Designing a minibinder against serine–tRNA ligase

How does a small protein grip a helical surface where greasy side chains lie right beside charged ones? That is the problem at this site on serine–tRNA ligase from Nitrosomonadales. Covering its leucines, isoleucines and alanines is generally favorable, but stripping water from the neighboring glutamates and lysines has a cost.

The target sequence, which may be just one domain of the enzyme: MSNADKTTIKVRAYSGDANNVAPQNNLTEEQNNALELVKKTAQLEEEKKKSLEHLKTIEQLREILKQEQAKAAEMARKIAGLEAKVKDSTGPEAKAKEFAALEAKVKELTEVLGKISGIAAAGKAG

The starting binder, 68 residues long: TAEEAEKALEKAEKILKKNPDSEDGKIEAIKQLKKALKMILKIPSSPQKKLKMKLLKKAIKIFNIIIK

Backbone model:
Amino acid sequence: MSNADKTTIKVRAYSGDANNVAPQNNLTEEQNNALELVKKTAQLEEEKKKSLEHLKTIEQLREILKQEQAKAAEMARKIAGLEAKVKDSTGPEAKAKEFAALEAKVKELTEVLGKISGIAAAGKAG
Amino acid sequence: TAEEAEKALEKAEKILKKNPDSEDGKIEAIKQLKKALKMILKIPSSPQKKLKMKLLKKAIKIFNIIIK
Repeated sequence: MSNADKTTIKVRAYSGDANNVAPQNNLTEEQNNALELVKKTAQLEEEKKKSLEHLKTIEQLREILKQEQAKAAEMARKIAGLEAKVKDSTGPEAKAKEFAALEAKVKELTEVLGKISGIAAAGKAG
Repeated sequence: TAEEAEKALEKAEKILKKNPDSEDGKIEAIKQLKKALKMILKIPSSPQKKLKMKLLKKAIKIFNIIIK
């Protein structure tokens, strides 16, 4: 099917009344303003939703940071205990065993310190 | 290396000395402490156990300063 049925209509210049257009423009302008208000209202609600989600995320990050800091403090206490065991161990095999346990706990602490610094950086960016 | 680890520990100590009450200072000190611990764990345990233990004790002392 072709679109050849389109007809070109030449609109003659007219010396008509601009006043007849004014009522139509006012109604169209009122319709456009109402549509724009609806659009801006929806945009505002979406921005409010995003802001609320950001606040919830910040609060969740603060709680996680608190938990990781508590884990790190407990790990440091356990490491101090393991240092004492290494010092008090007699014989090279017992010292090596306790030193390996110390290194494993230090590795765990190192990972938790990475989480703490990462969470703190994310909270500041937020 | 042990030298790089010790420099990172010294940097953490300097940050805490200049900024004892700063949360930003504590976070930067934690970053330096993590860096130092990674390097310390890579030190061969067999020939350098005493050096590794010394550096670990210093790192934990610095961490205890941070959490006070």

All structures and outcomes here are computed predictions, plausible but not measured. The binder meets the target mainly through its second and third helices, and each round makes substitutions in the incumbent, the best design so far.

What does Lys57→Phe do in the binder's third helix? Predicted binding is far stronger, and the variant becomes the incumbent. The lysine lies against the target's Glu83, while the phenylalanine reaches Lys87 and Leu102 as well. Charged side chains have hydrocarbon stems, and the ring probably benefits from covering these along with the leucine. Elsewhere, binder Leu37 and Leu56 gain hydrophobic contacts, while binder Ser45 loses its hydrogen bond to target Glu103.

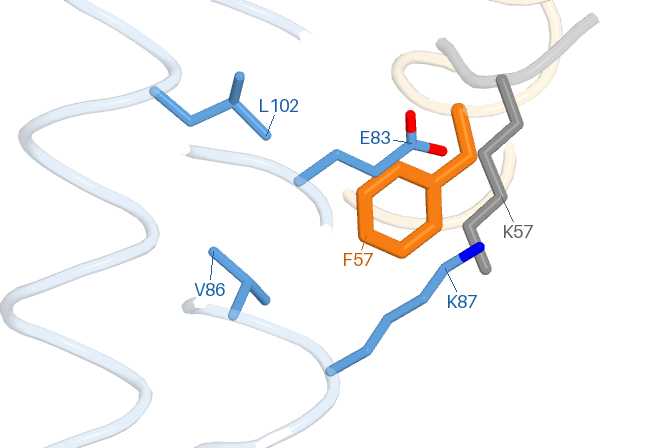
Lys57→Phe, with the old side chain in gray, the new one in orange, and target residues Glu83, Val86, Lys87 and Leu102 in blue. The close-ups each come from a single predicted structure, whose polar contacts are dashed; some don't hold up in repeat predictions, and the text doesn't count them.

How does Lys14→Glu/Ile30→Met/Ile67→Phe fare? It ranks about the same, so the incumbent stays. Position 14, in the first helix, has no lasting contact with the target either way. Met30 adds target Ile116, and Phe67 reaches Ala72, Leu113 and Ile116, but binder Phe63 trades target Leu113 for Met75. New contacts need not add up to a better design.

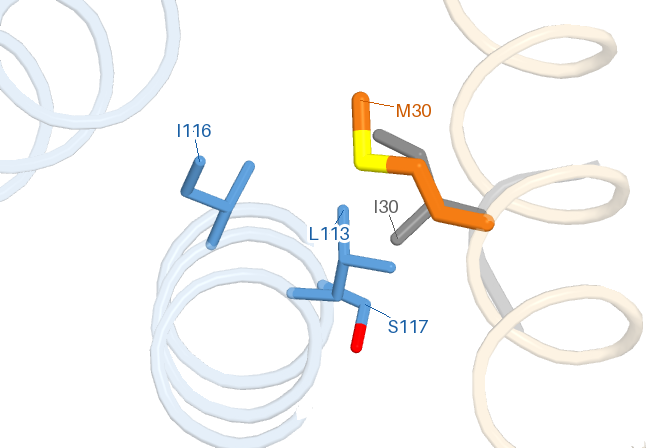
Ile30→Met beside target Leu113, Ile116 and Ser117.

What about Ile67→Phe alone? The substitution is predicted to be neutral and is not kept. At the end of the third helix, isoleucine only grazes target Ala76, whereas phenylalanine meets Ala72, Leu113 and Ile116. Binder Phe63 again loses Leu113, which suggests that the two rings compete for one patch.

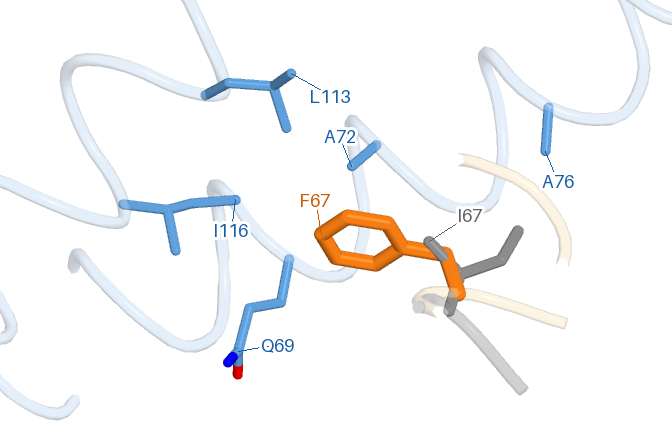
Ile67→Phe with target Gln69, Ala72, Ala76, Leu113 and Ile116.

What happens one turn back along that helix, with Phe63→Ile? The design ranks far worse. Isoleucine keeps target Leu109 and Leu113 but gives up the ring's contacts with Ala72 and Ala76. Alanines offer only short methyl groups, and the smaller side chain seems to leave this shallow surface uncovered.

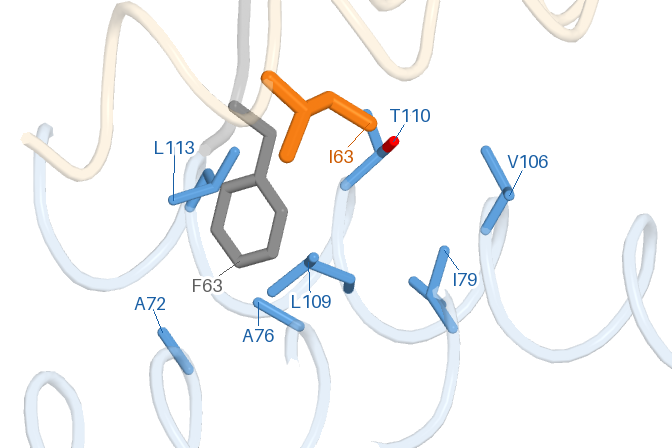
Phe63→Ile among target residues including Ala72, Ala76, Leu109 and Leu113.

Does Ile30→Met matter on its own? Predicted affinity is essentially unchanged, and Ile30 stays. This second-helix position touches target Leu113 with either side chain. The longer methionine also reaches Ile116, but the cost of ordering a flexible chain may cancel that gain.

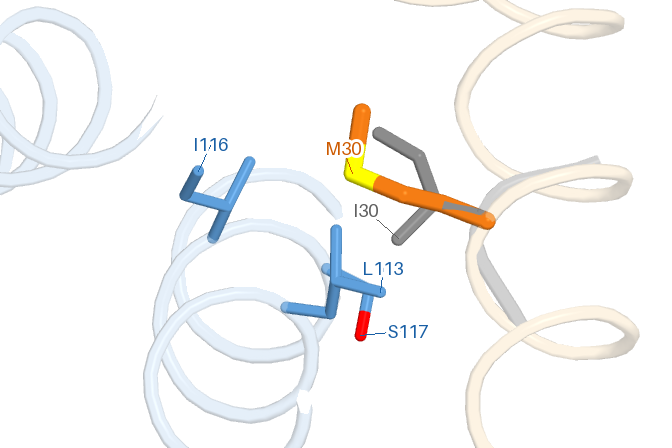
Ile30→Met alone, near target Leu113, Ile116 and Ser117.

What does adding a hydroxyl, through Phe57→Tyr, do? The variant is predicted to bind far more weakly. Phenylalanine sits against target Glu83, Lys87 and Leu102, but with tyrosine the binder cannot be placed reliably, so there are no new contacts to compare. The hydroxyl may crowd the site or be buried without a partner.

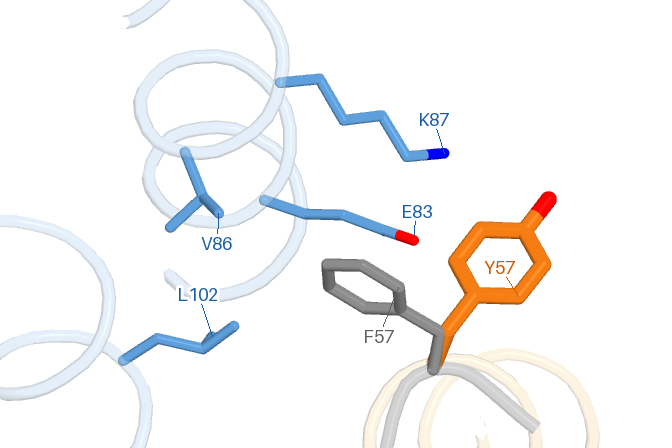
Phe57→Tyr laid onto the incumbent's pose, with target Glu83, Val86, Lys87 and Leu102.

How does Ile27→Met/Met53→Asp/Asn64→Ile compare? It ranks far worse, and its binding arrangement is uncertain. In the incumbent, Ile27 touches target Ala120, Met53 rests on Phe99, and Asn64 skims Ala76. A carboxylate beside the Phe99 ring is a plausible culprit, but this round cannot separate the three substitutions.

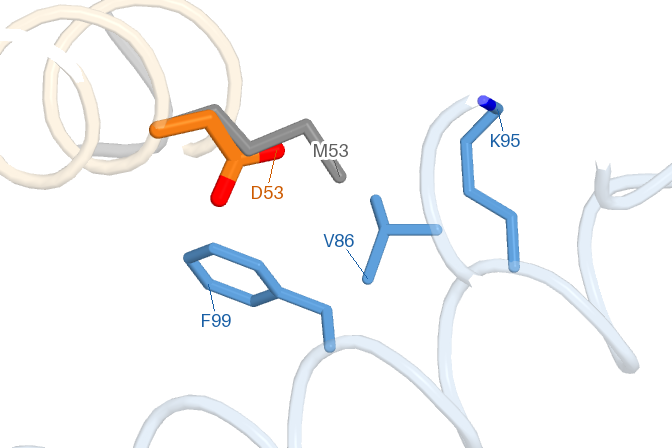
Met53→Asp superimposed on the incumbent's pose, near target Val86, Lys95 and Phe99.

What comes of Ile30→Arg/Leu37→Ile/Leu56→Met? Predicted binding is much weaker. Each position keeps its target partners and adds another: Ile116 for Arg30, Leu109 for Ile37 and Glu103 for Met56. Binder Lys31 loses target Ser117, but the contacts hardly explain so large a drop. A charge against hydrophobic Leu113 and Ile116 may be costly, as may the altered shapes at 37 and 56.

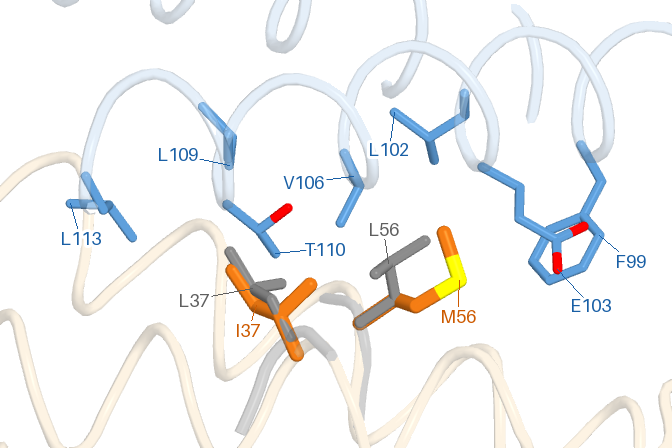
Leu56→Met and Leu37→Ile with target residues including Phe99, Leu102, Val106, Leu109 and Thr110.

And Lys34→Ala/Ser45→Thr/Met53→Gln? Together they are predicted to be neutral, and none is carried forward. Position 34 shifts from target Gly114 to Leu113, loop residue 45 still only brushes Glu103, and Gln53 keeps methionine's contact with Phe99. In this company, at least, position 53 accepts an uncharged polar side chain of similar length.

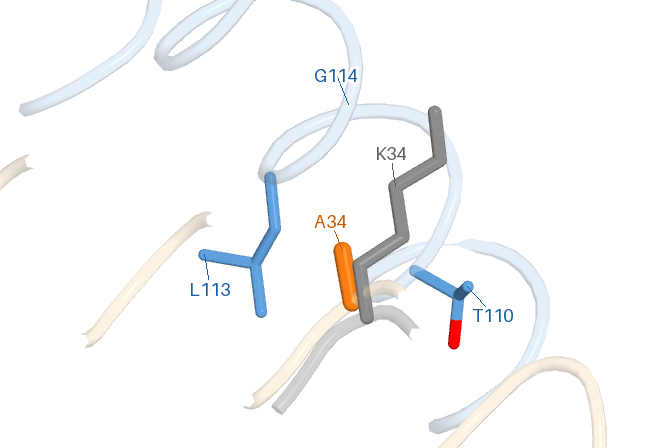
Lys34→Ala opposite target Thr110, Leu113 and Gly114.

What does Ser45→Leu do in the loop between the second and third helices? Predicted affinity is far lower, and no dependable bound structure emerges. Serine has only a glancing contact with target Glu103, so the interface offers little explanation. The loop may need a small or polar residue, which would fit the tolerance of threonine.

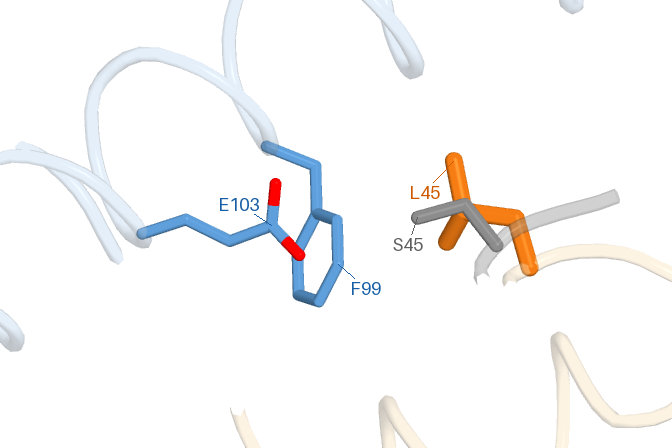
Ser45→Leu laid onto the incumbent's pose, beside target Phe99 and Glu103.

Does Gln32→Tyr/Leu51→Ile/Asn64→Lys change the picture? It ranks level with the incumbent, which stays. Positions 32 and 51 make no persistent target contact before or after. Lys64 forms a salt bridge with target Glu83, where asparagine only skimmed Ala76, but among other shifts the bridge from binder Asp24 to target Lys124 disappears. The gains and losses may simply balance.

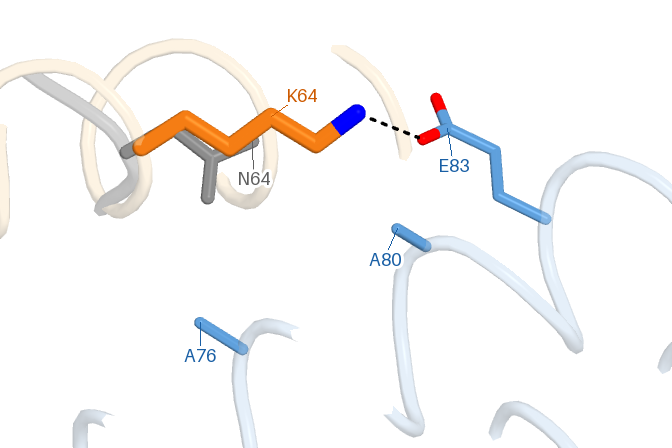
Asn64→Lys with target Ala76, Ala80 and Glu83.

What is the effect of Leu37→Val, in the second helix? It is predicted to be deleterious. Leucine spans target Val106 and Thr110, while valine holds only Val106. Both side chains are hydrophobic, so the likely issue is reach.

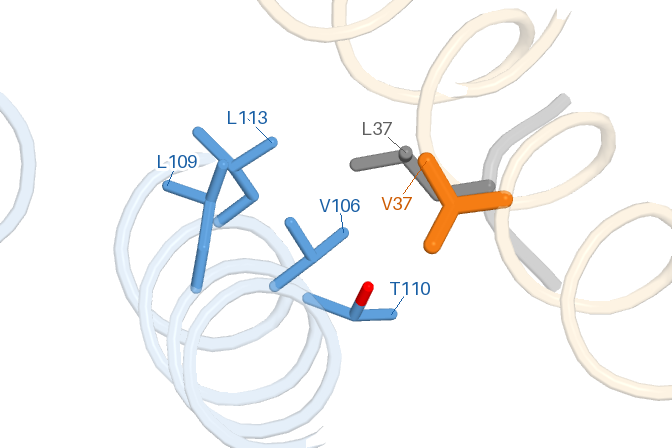
Leu37→Val facing target Val106, Leu109, Thr110 and Leu113.

How does the same helix respond to Leu33→Tyr/Lys34→Tyr/Leu41→Val? The design ranks far worse, with no trustworthy placement on the target. In the incumbent, Leu33 meets target Leu113, Lys34 meets Gly114, and Leu41 lies along Glu103 and Lys107. Two bulky rings could hold the helices apart, and valine could fall short, but the blame cannot be assigned.

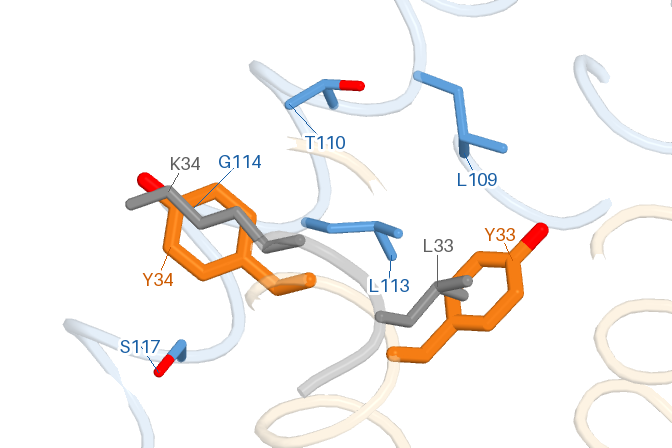
Lys34→Tyr and Leu33→Tyr overlaid on the incumbent's pose, with target Leu109, Thr110, Leu113, Gly114 and Ser117.

What about reversing a charge with Lys31→Glu? Predicted binding holds steady, and the lysine is retained. Glutamate preserves the contact with target Ser117 and adds a hydrogen bond to it. That bond probably just replaces similar ones with water.

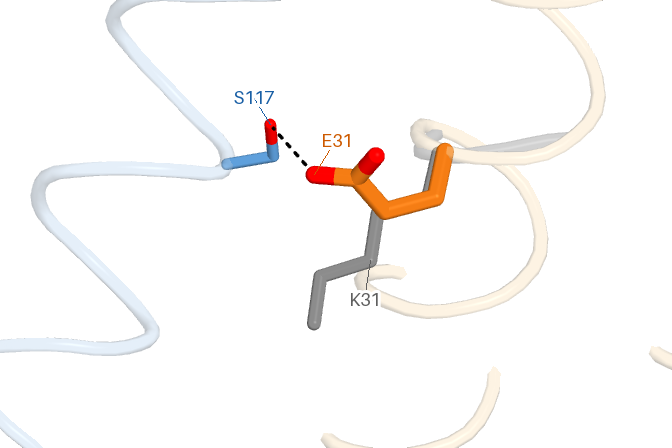
Lys31→Glu next to target Ser117.

What does Ile60→Phe do in the middle of the third helix? The binder is predicted to bind much more weakly. The ring keeps isoleucine's contacts with target Ile79 and Leu102 and adds Val106, while binder Leu56 loses Leu102. Perhaps this space is already well filled, and extra bulk disturbs the neighbors.

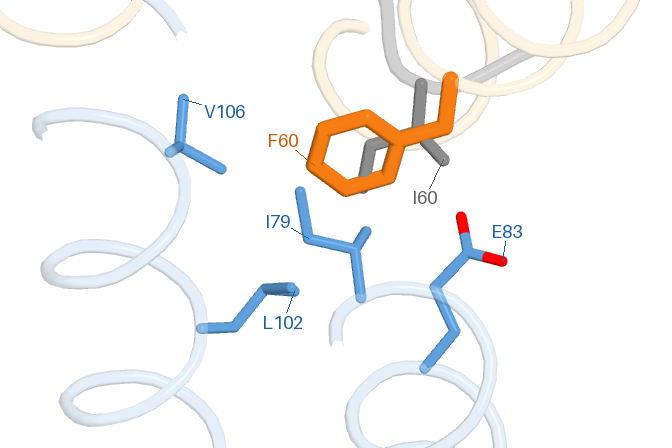
Ile60→Phe among target Ile79, Glu83, Leu102 and Val106.

Where does Lys52→Ile/Phe57→Arg/Phe63→Leu land? It ranks far worse, and how it would sit on the target is unclear. The substitutions remove the lysine that pairs with target Glu103, the ring beside Glu83, Lys87 and Leu102, and the ring over Ala72 and Ala76. Any of these losses could contribute.

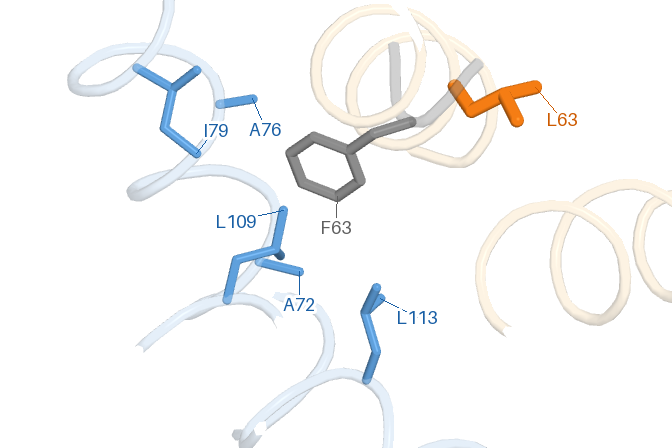
Phe63→Leu placed on the incumbent's pose, with target Ala72, Ala76, Ile79, Leu109 and Leu113.

How does Leu41→Phe fare, late in the second helix? Predicted affinity is lower. Phenylalanine retains leucine's contacts with target Glu103 and Lys107 and adds Val106, while binder Lys31 loses target Ser117. The contacts give no clear reason, though the larger side chain might nudge the helix out of position.

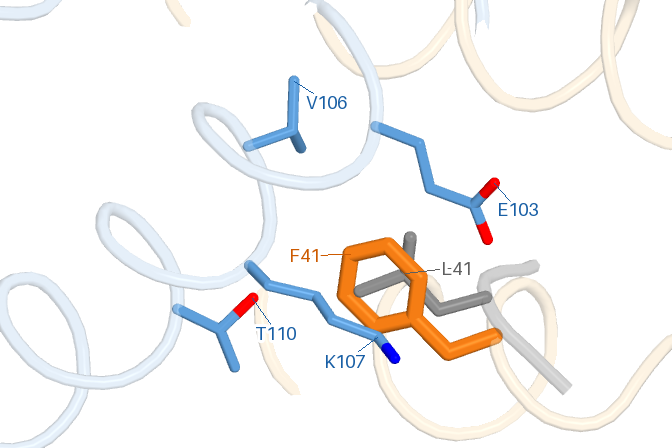
Leu41→Phe beside target Glu103, Val106, Lys107 and Thr110.

What happens with Lys34→Glu/Phe63→Ile/Ile67→Phe? The variant is predicted to bind more tightly and becomes the incumbent. Ile63 keeps target Ala76 and Leu109 but yields Ala72 and Leu113. Phe67, replacing a residue that hardly reached the target, covers both of those along with Ala73 and Ala76. Glu34 touches Leu113 as well as Gly114, and binder Glu23 and Lys26 gain hydrogen bonds to target Gln69.

Alone, Phe63→Ile ranks far worse and Ile67→Phe makes no difference. A reasonable inference is that the smaller residue at 63 makes room for the ring at 67, which takes over the alanine surface. Lys34→Glu is never tested alone, however, so its share is unknown.

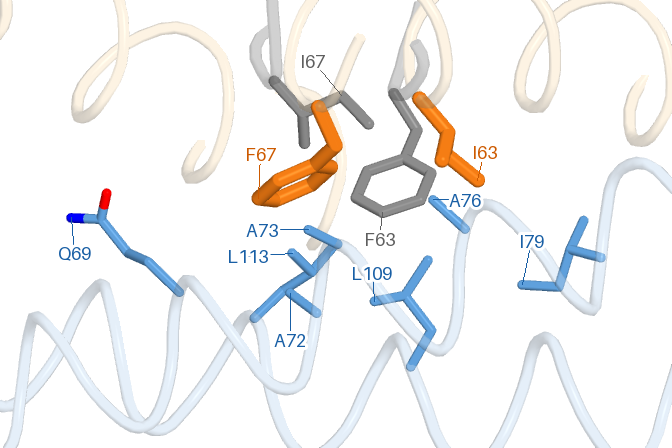
Phe63→Ile and Ile67→Phe with target residues including Gln69, Ala72, Ala73, Ala76, Leu109 and Leu113.

The best design overall carries Lys34→Glu/Lys57→Phe/Phe63→Ile/Ile67→Phe. It ranks far better than the start, and its interface is predicted with confidence.

Its sequence: TAEEAEKALEKAEKILKKNPDSEDGKIEAIKQLEKALKMILKIPSSPQKKLKMKLLFKAIKIINIIFK

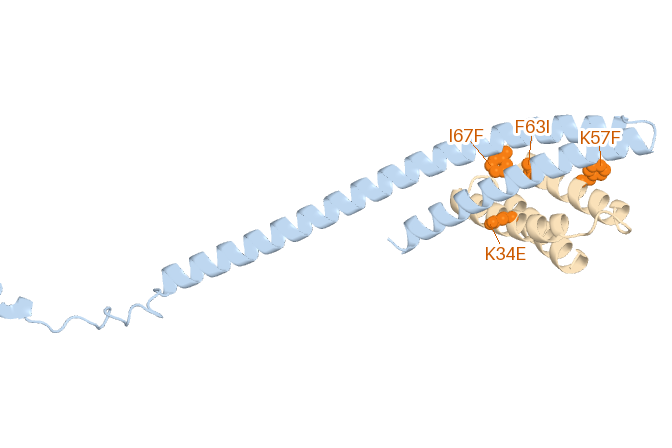
The whole final complex, with the target in pale blue, the binder in pale orange, and side chains that differ from the start as orange spheres.

The predictions favor a binder whose hydrophobic side chains are sized to their sites. The clearest preference is phenylalanine at binder position 57, against target Glu83 and Lys87, where both lysine and tyrosine rank far worse. The target's Ala72 and Ala76 also appear to want a ring. It can come from position 63 or 67, with no evident gain from having both, and the best design pairs Phe67 with Ile63 alongside Glu34.

Elsewhere the predictions favor medium-sized aliphatic residues: binder Leu37 against target Val106 and Thr110, Leu41 against Val106 and Lys107, and Ile60 against Ile79 and Leu102. Binder Ile30 and Leu33 cover target Leu113, while Lys52, Met53 and Leu56 gather around target Phe99, with Lys52 also pairing with Glu103.

They argue against shortening Leu37, putting rings at 41 or 60, and placing leucine at loop position 45. Charges at 30 and 53 and tyrosines at 33 and 34 are suspect too, though only from combined substitutions. An added hydrogen bond at 31 or salt bridge at 64 brings no net predicted gain in the variants tried, so the fit of the nonpolar surfaces deserves attention first.